A glutamate in a loop, flanked by a helix and a short strand, sits at the heart of this site on a MarR family winged helix-turn-helix transcriptional regulator from Brevibacillus. The binder is a nanobody, numbered sequentially along its chain. All structures and binding effects described here come from computation, not from experiment.

Target: MPFPSDVLLAISKRMTDSSWEILQILKSKESLAILDLMALSQLKQSKFSTELARLDGAALIEQQKDPKDNRRIFVSINENGLAIMSYRS

Starting nanobody: QVQLQESGGGLEQAGDSLRLSCAASGLTISTKSFGWFRQAPGKEREFVAYINGVDGSTYYTNSVKGRFTISRDNAKNTVYLQMNSLKPEDTAVYYCARKLGGVDPRDPEGYYYWGQGTQVTVSS

A model of the two together, with the target as the first chain:
């Protein structure tokens, strides 16, 4: 179940244009390797890392290590990340 | 641990219909993207169908468009492949897979979890 609407609204006020754009990429692809996500975002690594941490800390995405290559991480949008997209103003 | 289990394969006659099921455990399929692939004897595994778990959009290889439909039932935690107007060239082992990476849903390298497969045989 997604977060209640008042929680999603509060989180949405802390989103940046870059964090919204990352979520939009993940909405269209559902899950991506972290390096592919960064490349598609066109953000420099430091900005990308900050925005990804913001999304992760708000529980809008999931991260999963590739067991075949522990240097590879997959990032996926979750139910809260999907629900919050309607709060973008 | 994540498991995908295909079922519903069998022997069919050309023109028949068949529905394949992919039951997931250890993973909730809601919001997640899946594909069906198939492998005929002596051939490489080939893409059949894809469903985006987020917006429900679908994509099919050309040879199955209009005949096959990928769908899901979140309540049953199951992905389906409805196969209508079967042809002998549809004979293959069919695999369900969970997409985690890759930009192109046709690329099997973007799929991490795979089922064991279910045999579909279509006689003329």
């Amino acid at each position: 179940m997604p977060f209640p609407s008042d929680v999603l609204l509060a989180i949405s006020k802390r989103m940046t244009d870059s964090s919204w754009e990352i979520l939009q990429i993940l909405k269209s692809k559902e899950s991506l390797a972290i390096l592919d996500l960064m490349a598609l975002s066109q953000l420099k690594q430091s900005k990308f890392s900050t925005e990804l941490a913001r999304l992760d800390g708000a529980a809008l995405i999931e991260q999963q290590k590739d067991p075949k290559d522990n240097r590879r991480i997959f990032v996926s949008i979750n139910e809260n990340g999907l629900a919050i997209m309607s709060y973008r103003s | 641990q994540v498991q995908l289990q295909e079922s519903g394969g069998g022997l069919e006659q050309a023109g028949d219909s068949l529905r394949l099921s992919c039951a997931a455990s250890g993973l909730t399929i809601s919001t997640k993207s899946f594909g069906w692939f198939r492998q005929a004897p002596g051939k490489e595994r080939e893409f059949v169908a894809y469903i985006n778990g987020v917006d429900g959009s679908t994509y099919y290889t050309n040879s199955v468009k209009g005949r096959f439909t990928i769908s899901r039932d979140n309540a049953k935690n199951t992905v389906y492949l409805q196969m209508n107007s079967l042809k002998p060239e549809d004979t293959a082992v069919y695999y369900c897979a969970r997409k985690l990476g890759g930009v192109d849903p046709r690329d099997p390298e973007g799929y991490y979890y795979w089922g064991q497969g279910t045999q579909v045989t279509v006689s003329s």

That glutamate is the target's Glu30. At the outset it hydrogen-bonds with the binder's Ser33 in CDR1 and forms a salt bridge with Arg98 in CDR3. Each mutant is compared with the parent, meaning the best design so far.

What does K99Y+L100N do in CDR3? The modelled interface deteriorates sharply. The parent's Lys99 only grazes the target, but its Leu100 packs on target Phe74 and makes backbone hydrogen bonds to target Ser31 and Leu32. The mutant has no reliable pose, and neither mutation can be blamed separately.

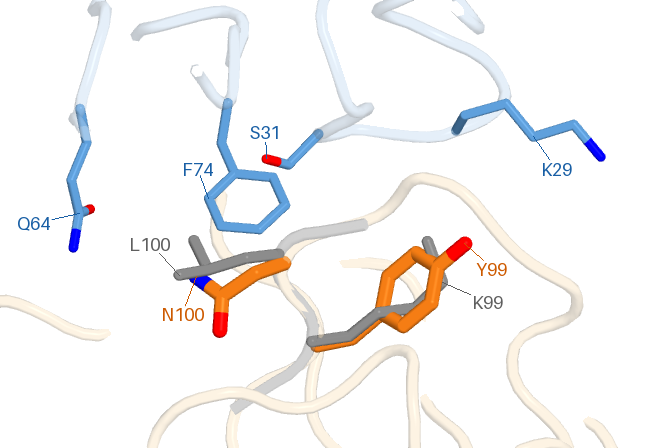
K99Y+L100N laid onto the parent's pose near target Lys29, Ser31, Gln64 and Phe74, with old side chains gray, new ones orange and target residues blue. These views use one predicted model apiece and draw its polar contacts as dashes; the text goes by what most predictions agree on, which may be fewer bonds.

How does L100T fare on its own? It underperforms badly in silico, with no dependable pose. Threonine is shorter and more polar than leucine, so it probably covers the ring of target Phe74 poorly.

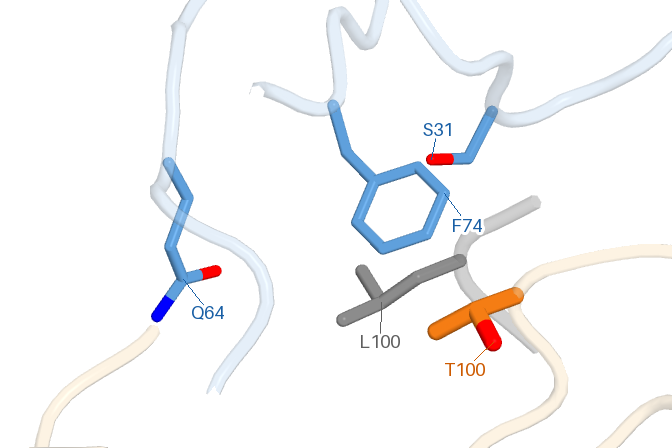
L100T beside target Ser31, Gln64 and Phe74.

What follows from Y112L+Y113Q, later in CDR3? This mutant underperforms in silico. The parent's Tyr112 brushes target Asp66 and Lys68, and its Tyr113 hydrogen-bonds to target Gln64. With both rings gone the placement becomes uncertain, suggesting that at least one helps seat the loop.

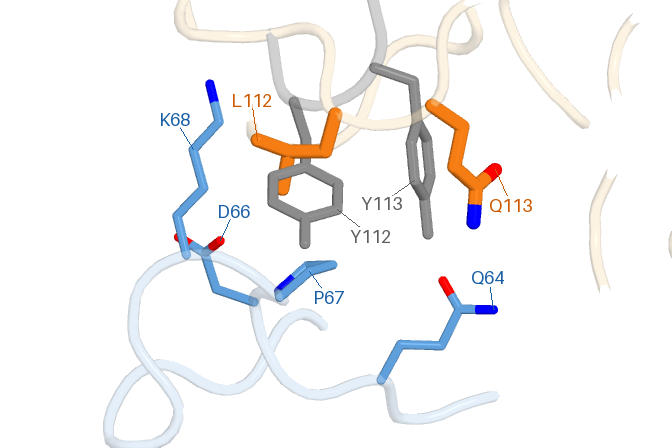
Y112L+Y113Q near target Gln64, Asp66, Pro67 and Lys68.

Does V54L in CDR2 make a difference? The modelled interface is about as good as before, and the parent stays. Leucine keeps valine's packing on target Lys27 and Glu30 but leaves Leu82. The pose shifts, bringing binder Ser30 and Thr31 into hydrogen bonds with target Glu79 and Ile77 while other bonds, including Arg98's salt bridge, disappear. Gains and losses seem to cancel.

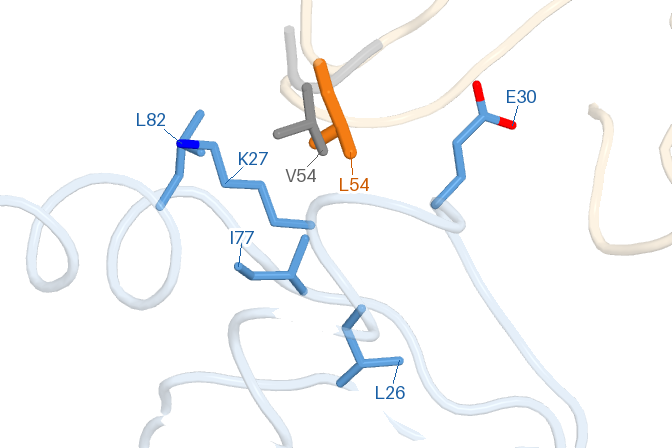
V54L among target Lys27, Glu30, Ile77 and Leu82.

And L100K? The modelled interface deteriorates severely, and no trustworthy pose emerges. Lysine has the length that threonine lacks, but it ends in a charge. Together, these mutants suggest that the spot against target Phe74 prefers a hydrophobic side chain.

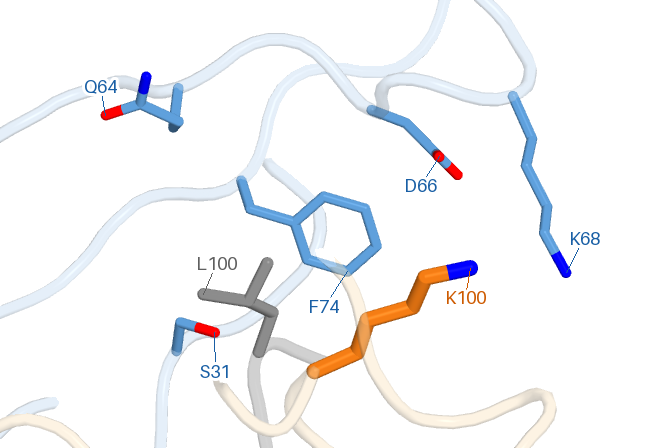
L100K near target Ser31, Gln64, Asp66 and Phe74.

What comes of K32H+K99H, in CDR1 and CDR3? The mutant roughly matches the parent in silico and is not kept. Both lysines had only slight contact, whereas His32 hydrogen-bonds to target Glu62 and His99 to target Glu30. The pose again moves toward target Glu79, at the cost of bonds from binder Ser33 and Asn52, so new hydrogen bonds need not mean a net gain.

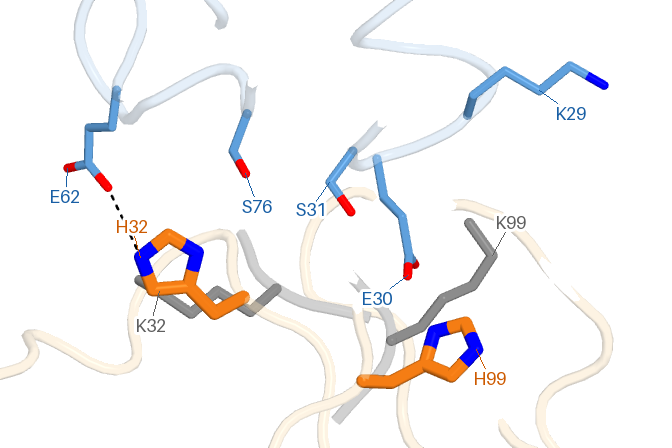
K32H+K99H with target Lys29, Glu30, Ser31, Glu62 and Ser76.

Where does R98Y+V103A in CDR3 lead? It outperforms in silico and becomes the parent. Arg98's salt bridge to target Glu30 and Val103's backbone bond to target Lys29 are gone, and neither replacement makes steady contact. In the shifted pose, binder Ser30 packs and hydrogen-bonds with target Glu79, and binder Thr31 bonds to the backbone of target Ile77. The neutral mutants gained these contacts too, so they do not fully explain the improvement.

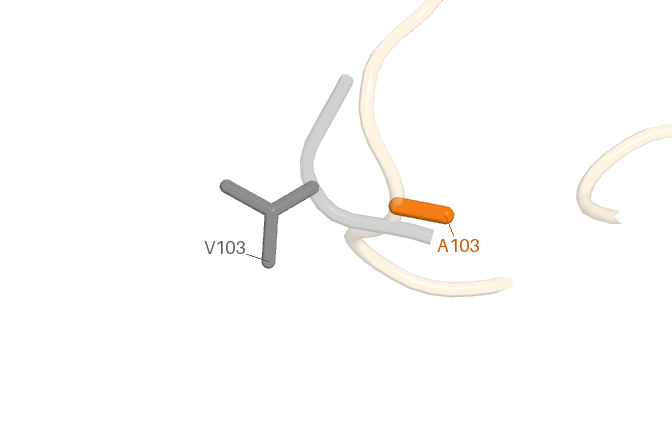
V103A with the two binders superimposed and no target residue close enough to draw.

How does CDR3 respond to G101K+Y113N? The modelled interface deteriorates. The parent's Gly101 hydrogen-bonds through its backbone to target Ser31, while its Tyr113 bonds to target Gln64 and packs on Pro67. The mutant cannot be placed with confidence, and either added bulk at 101 or the missing ring could be responsible.

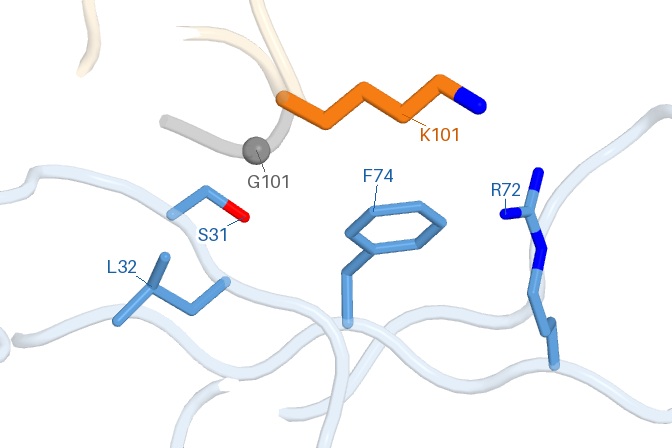
G101K beside target Ser31, Leu32, Arg72 and Phe74.

What about N52T+G101S, in CDR2 and CDR3? This pair underperforms in silico. Thr52 loses asparagine's hydrogen bond to target Glu30, and Ser101 loses glycine's backbone bonding to target Ser31. A new backbone bond from binder Leu100 to that serine apparently falls short of compensating.

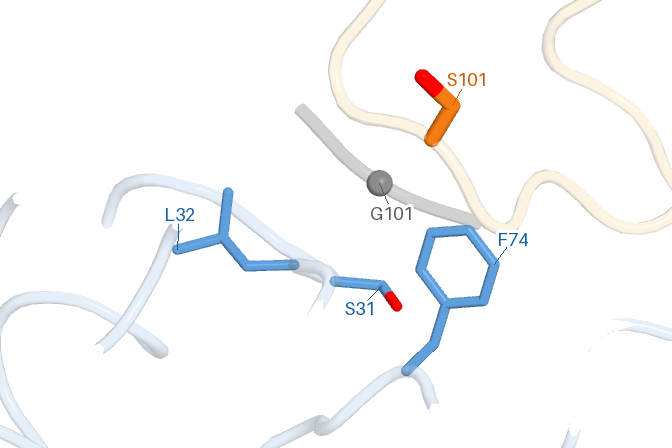
G101S next to target Ser31, Leu32 and Phe74.

What is the effect of Y112W? The modelled interface deteriorates. Tryptophan packs on target Asp66, Pro67 and Phe74 just as tyrosine does, but binder Gly101 loses a bond to target Ser31 and binder Tyr113 loses its bond to target Gln64. The larger ring may nudge the rest of CDR3 out of position.

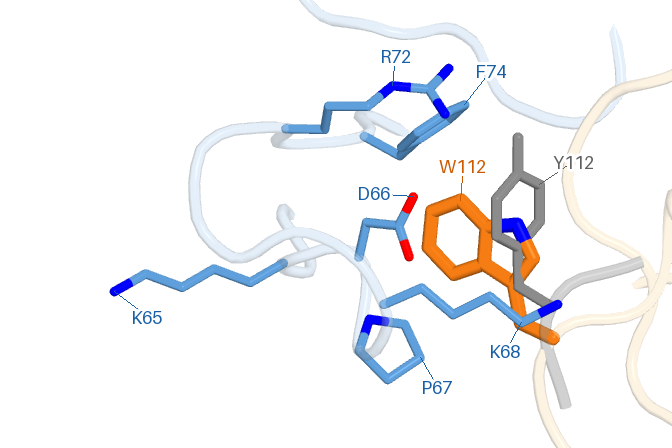
Y112W among target Asp66, Pro67, Arg72 and Phe74.

How does T31R+L100V turn out? It underperforms by a wide margin in silico, without a credible pose. The parent's Thr31 bonds to the backbone of target Ile77 and nestles against Asn78, Glu79 and Leu82, while its Leu100 rests on target Phe74. Arginine may be too long for the first site, and valine too short for the second.

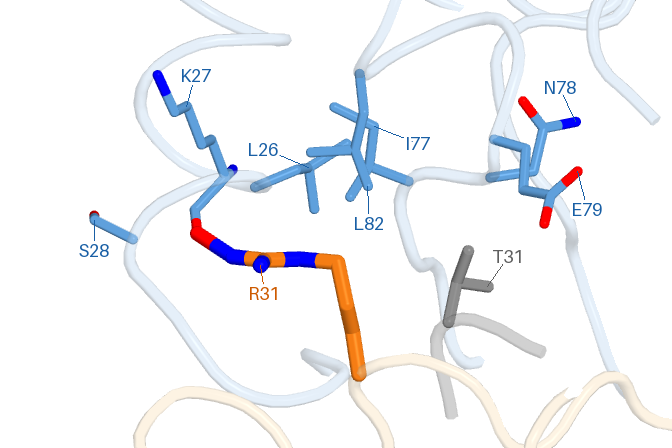
T31R near target Ile77, Asn78, Glu79 and Leu82.

What happens with Y50D+L100F, in CDR2 and CDR3? The modelled interface deteriorates. Phe100 still packs on target Phe74, but Asp50 drops tyrosine's hydrogen bond to target Glu30, whose charge could repel it. Binder Ser30 and Tyr113 also lose bonds to target Glu79 and Gln64. Phenylalanine's own effect cannot be separated out.

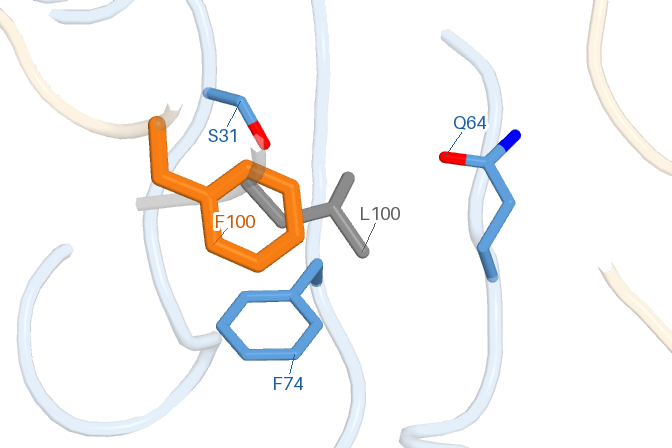
L100F beside target Ser31, Gln64 and Phe74.

How does S33R+V54L compare? It underperforms heavily in silico and yields no convincing pose. The parent's Ser33 lies at the edge of target Glu30, and its Val54 packs on target Leu82. V54L was neutral in the earlier parent, so suspicion falls on arginine, perhaps too bulky despite its complementary charge.

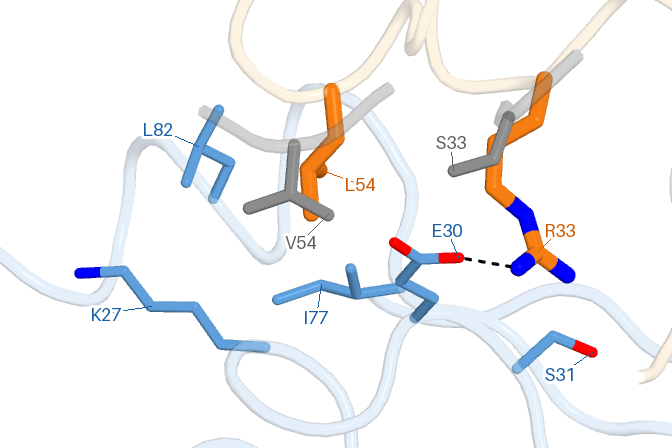
S33R+V54L near target Lys27, Glu30, Ser31 and Leu82.

What does T31R do alone? The modelled interface deteriorates. Of threonine's contacts, arginine retains only the packing on target Leu82. Binder Ser30 also lets go of target Glu79, and binder Asn52 loses its bond to target Glu30, despite some gains elsewhere. A compact residue seems to fit better here, and the steeper fall of T31R+L100V suggests that valine adds its own cost.

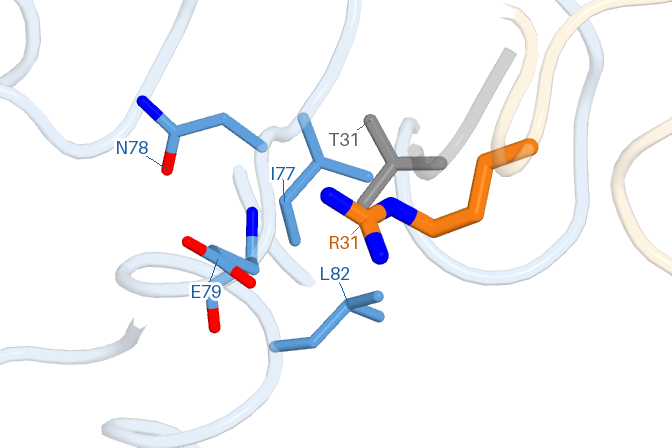
T31R with target Ile77, Asn78, Glu79 and Leu82.

What does G101Y bring? It underperforms in silico. Tyr101 packs on target Phe74, but binder Tyr112 loses its contact with that ring. Glycine's backbone bonding to target Ser31 goes too, although binder Leu100 picks up a bond there. Lysine, serine and tyrosine at 101 all appear in poorer mutants, so this close approach probably favors glycine.

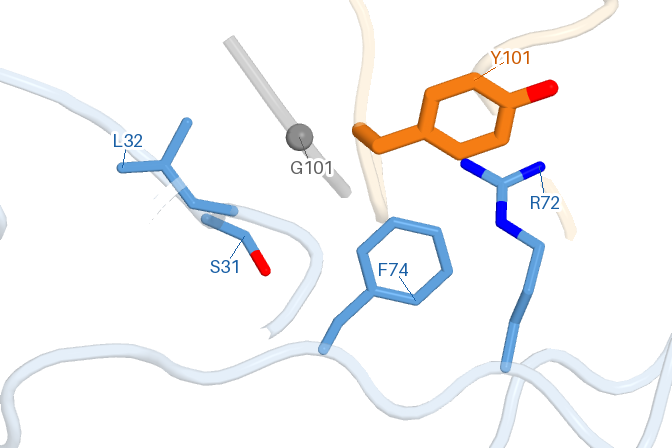
G101Y near target Ser31, Leu32, Arg72 and Phe74.

And S33R+V54M? The modelled interface deteriorates, and the pose is unresolved. Larger side chains again replace the binder's Ser33 near target Glu30 and its Val54 on target Leu82. Arginine is the common factor, though it is never tested alone.

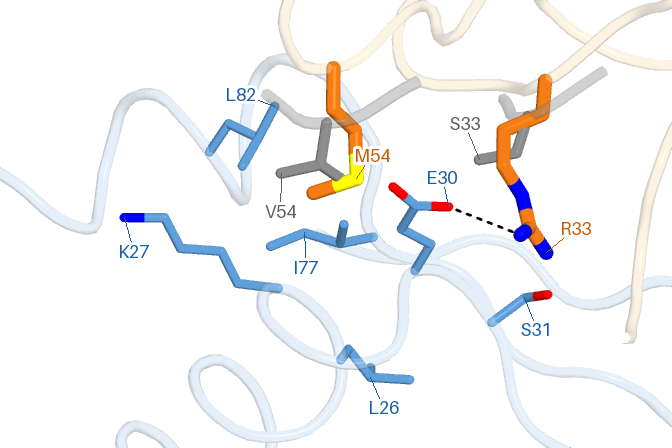
S33R+V54M among target Lys27, Glu30, Ser31 and Leu82.

What results from G102D in CDR3? The modelled interface improves greatly, making this mutant the parent. Glycine only skims target Ser31, whereas aspartate packs on target Leu32. Binder Tyr112 gains a hydrogen bond to target Arg72, while Gly101 gives up its backbone-to-backbone bond with target Ser31. The new packing may help, but aspartate also lies near the like-charged target Asp36, and the contacts do not readily explain so large a gain.

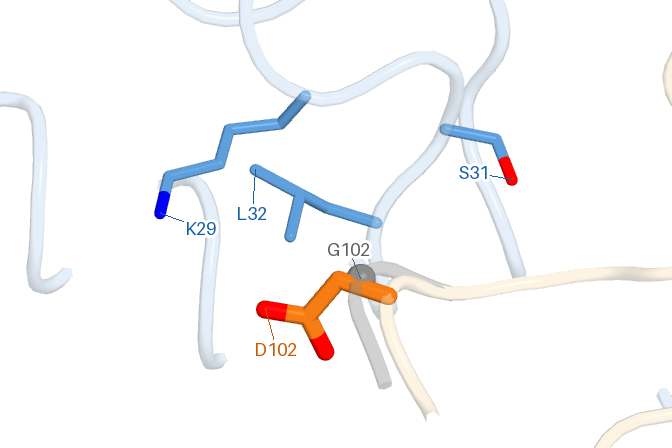
G102D beside target Lys29, Ser31 and Leu32.

How does Y98L+P105Y in CDR3 perform? It outperforms the parent in silico and is kept. Tyr98 had only a light touch on target Ser76, and neither new residue holds a steady contact. Binder Lys32 now packs on target Ser76 and binder Val54 on target Glu30, while Lys99's salt bridge to that glutamate and Tyr113's contacts with target Gln64 vanish. The benefit is probably indirect, perhaps through loop shape, and cannot be assigned to either mutation.

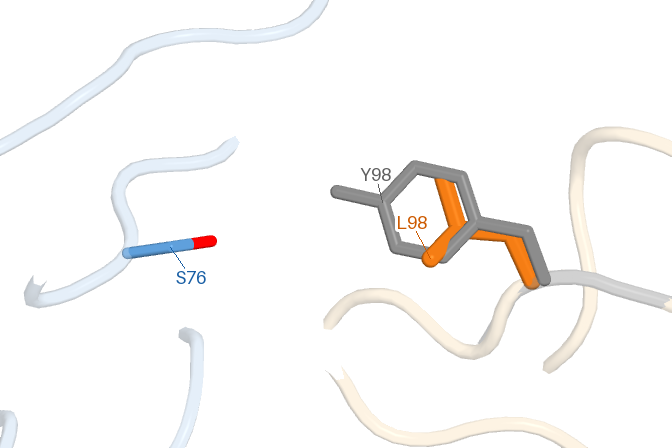
Y98L near target Ser76.

The best design overall carries R98L+G102D+V103A+P105Y. It far outperforms the starting nanobody in silico, and its interface is predicted with confidence.

Final nanobody: QVQLQESGGGLEQAGDSLRLSCAASGLTISTKSFGWFRQAPGKEREFVAYINGVDGSTYYTNSVKGRFTISRDNAKNTVYLQMNSLKPEDTAVYYCALKLGDADYRDPEGYYYWGQGTQVTVSS

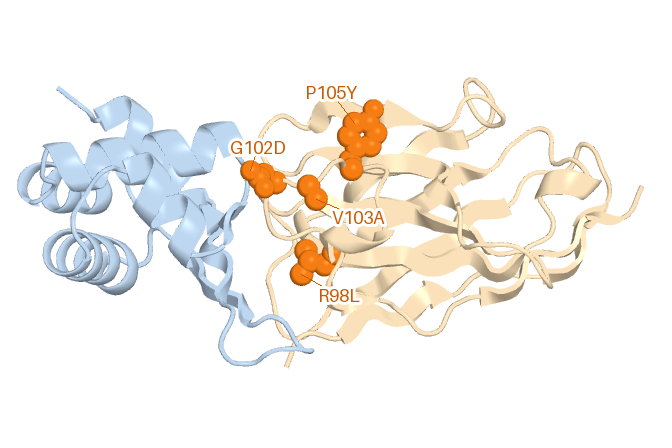
The whole final complex, with the target pale blue, the binder pale orange and side chains that differ from the start as orange spheres.

For this target, the predictions favor surrounding Glu30 with neutral hydrogen-bond donors, here the binder's Ser33, Tyr50 and Asn52, with its Val54 packed alongside. A salt bridge to that glutamate appears dispensable. Small polar residues at binder positions 30 and 31 suit the target stretch from Ile77 to Leu82, and binder Lys32 pairs with target Glu62.

In CDR3, the predictions favor leucine at 100 against target Phe74, glycine at 101 beside target Ser31, aspartate at 102 against target Leu32, and tyrosines at 112 and 113 along the target's Pro67 loop. They argue against a short, polar or charged residue at binder position 100, a side chain at 101, tryptophan at 112, and arginine at 31 or, less certainly, at 33.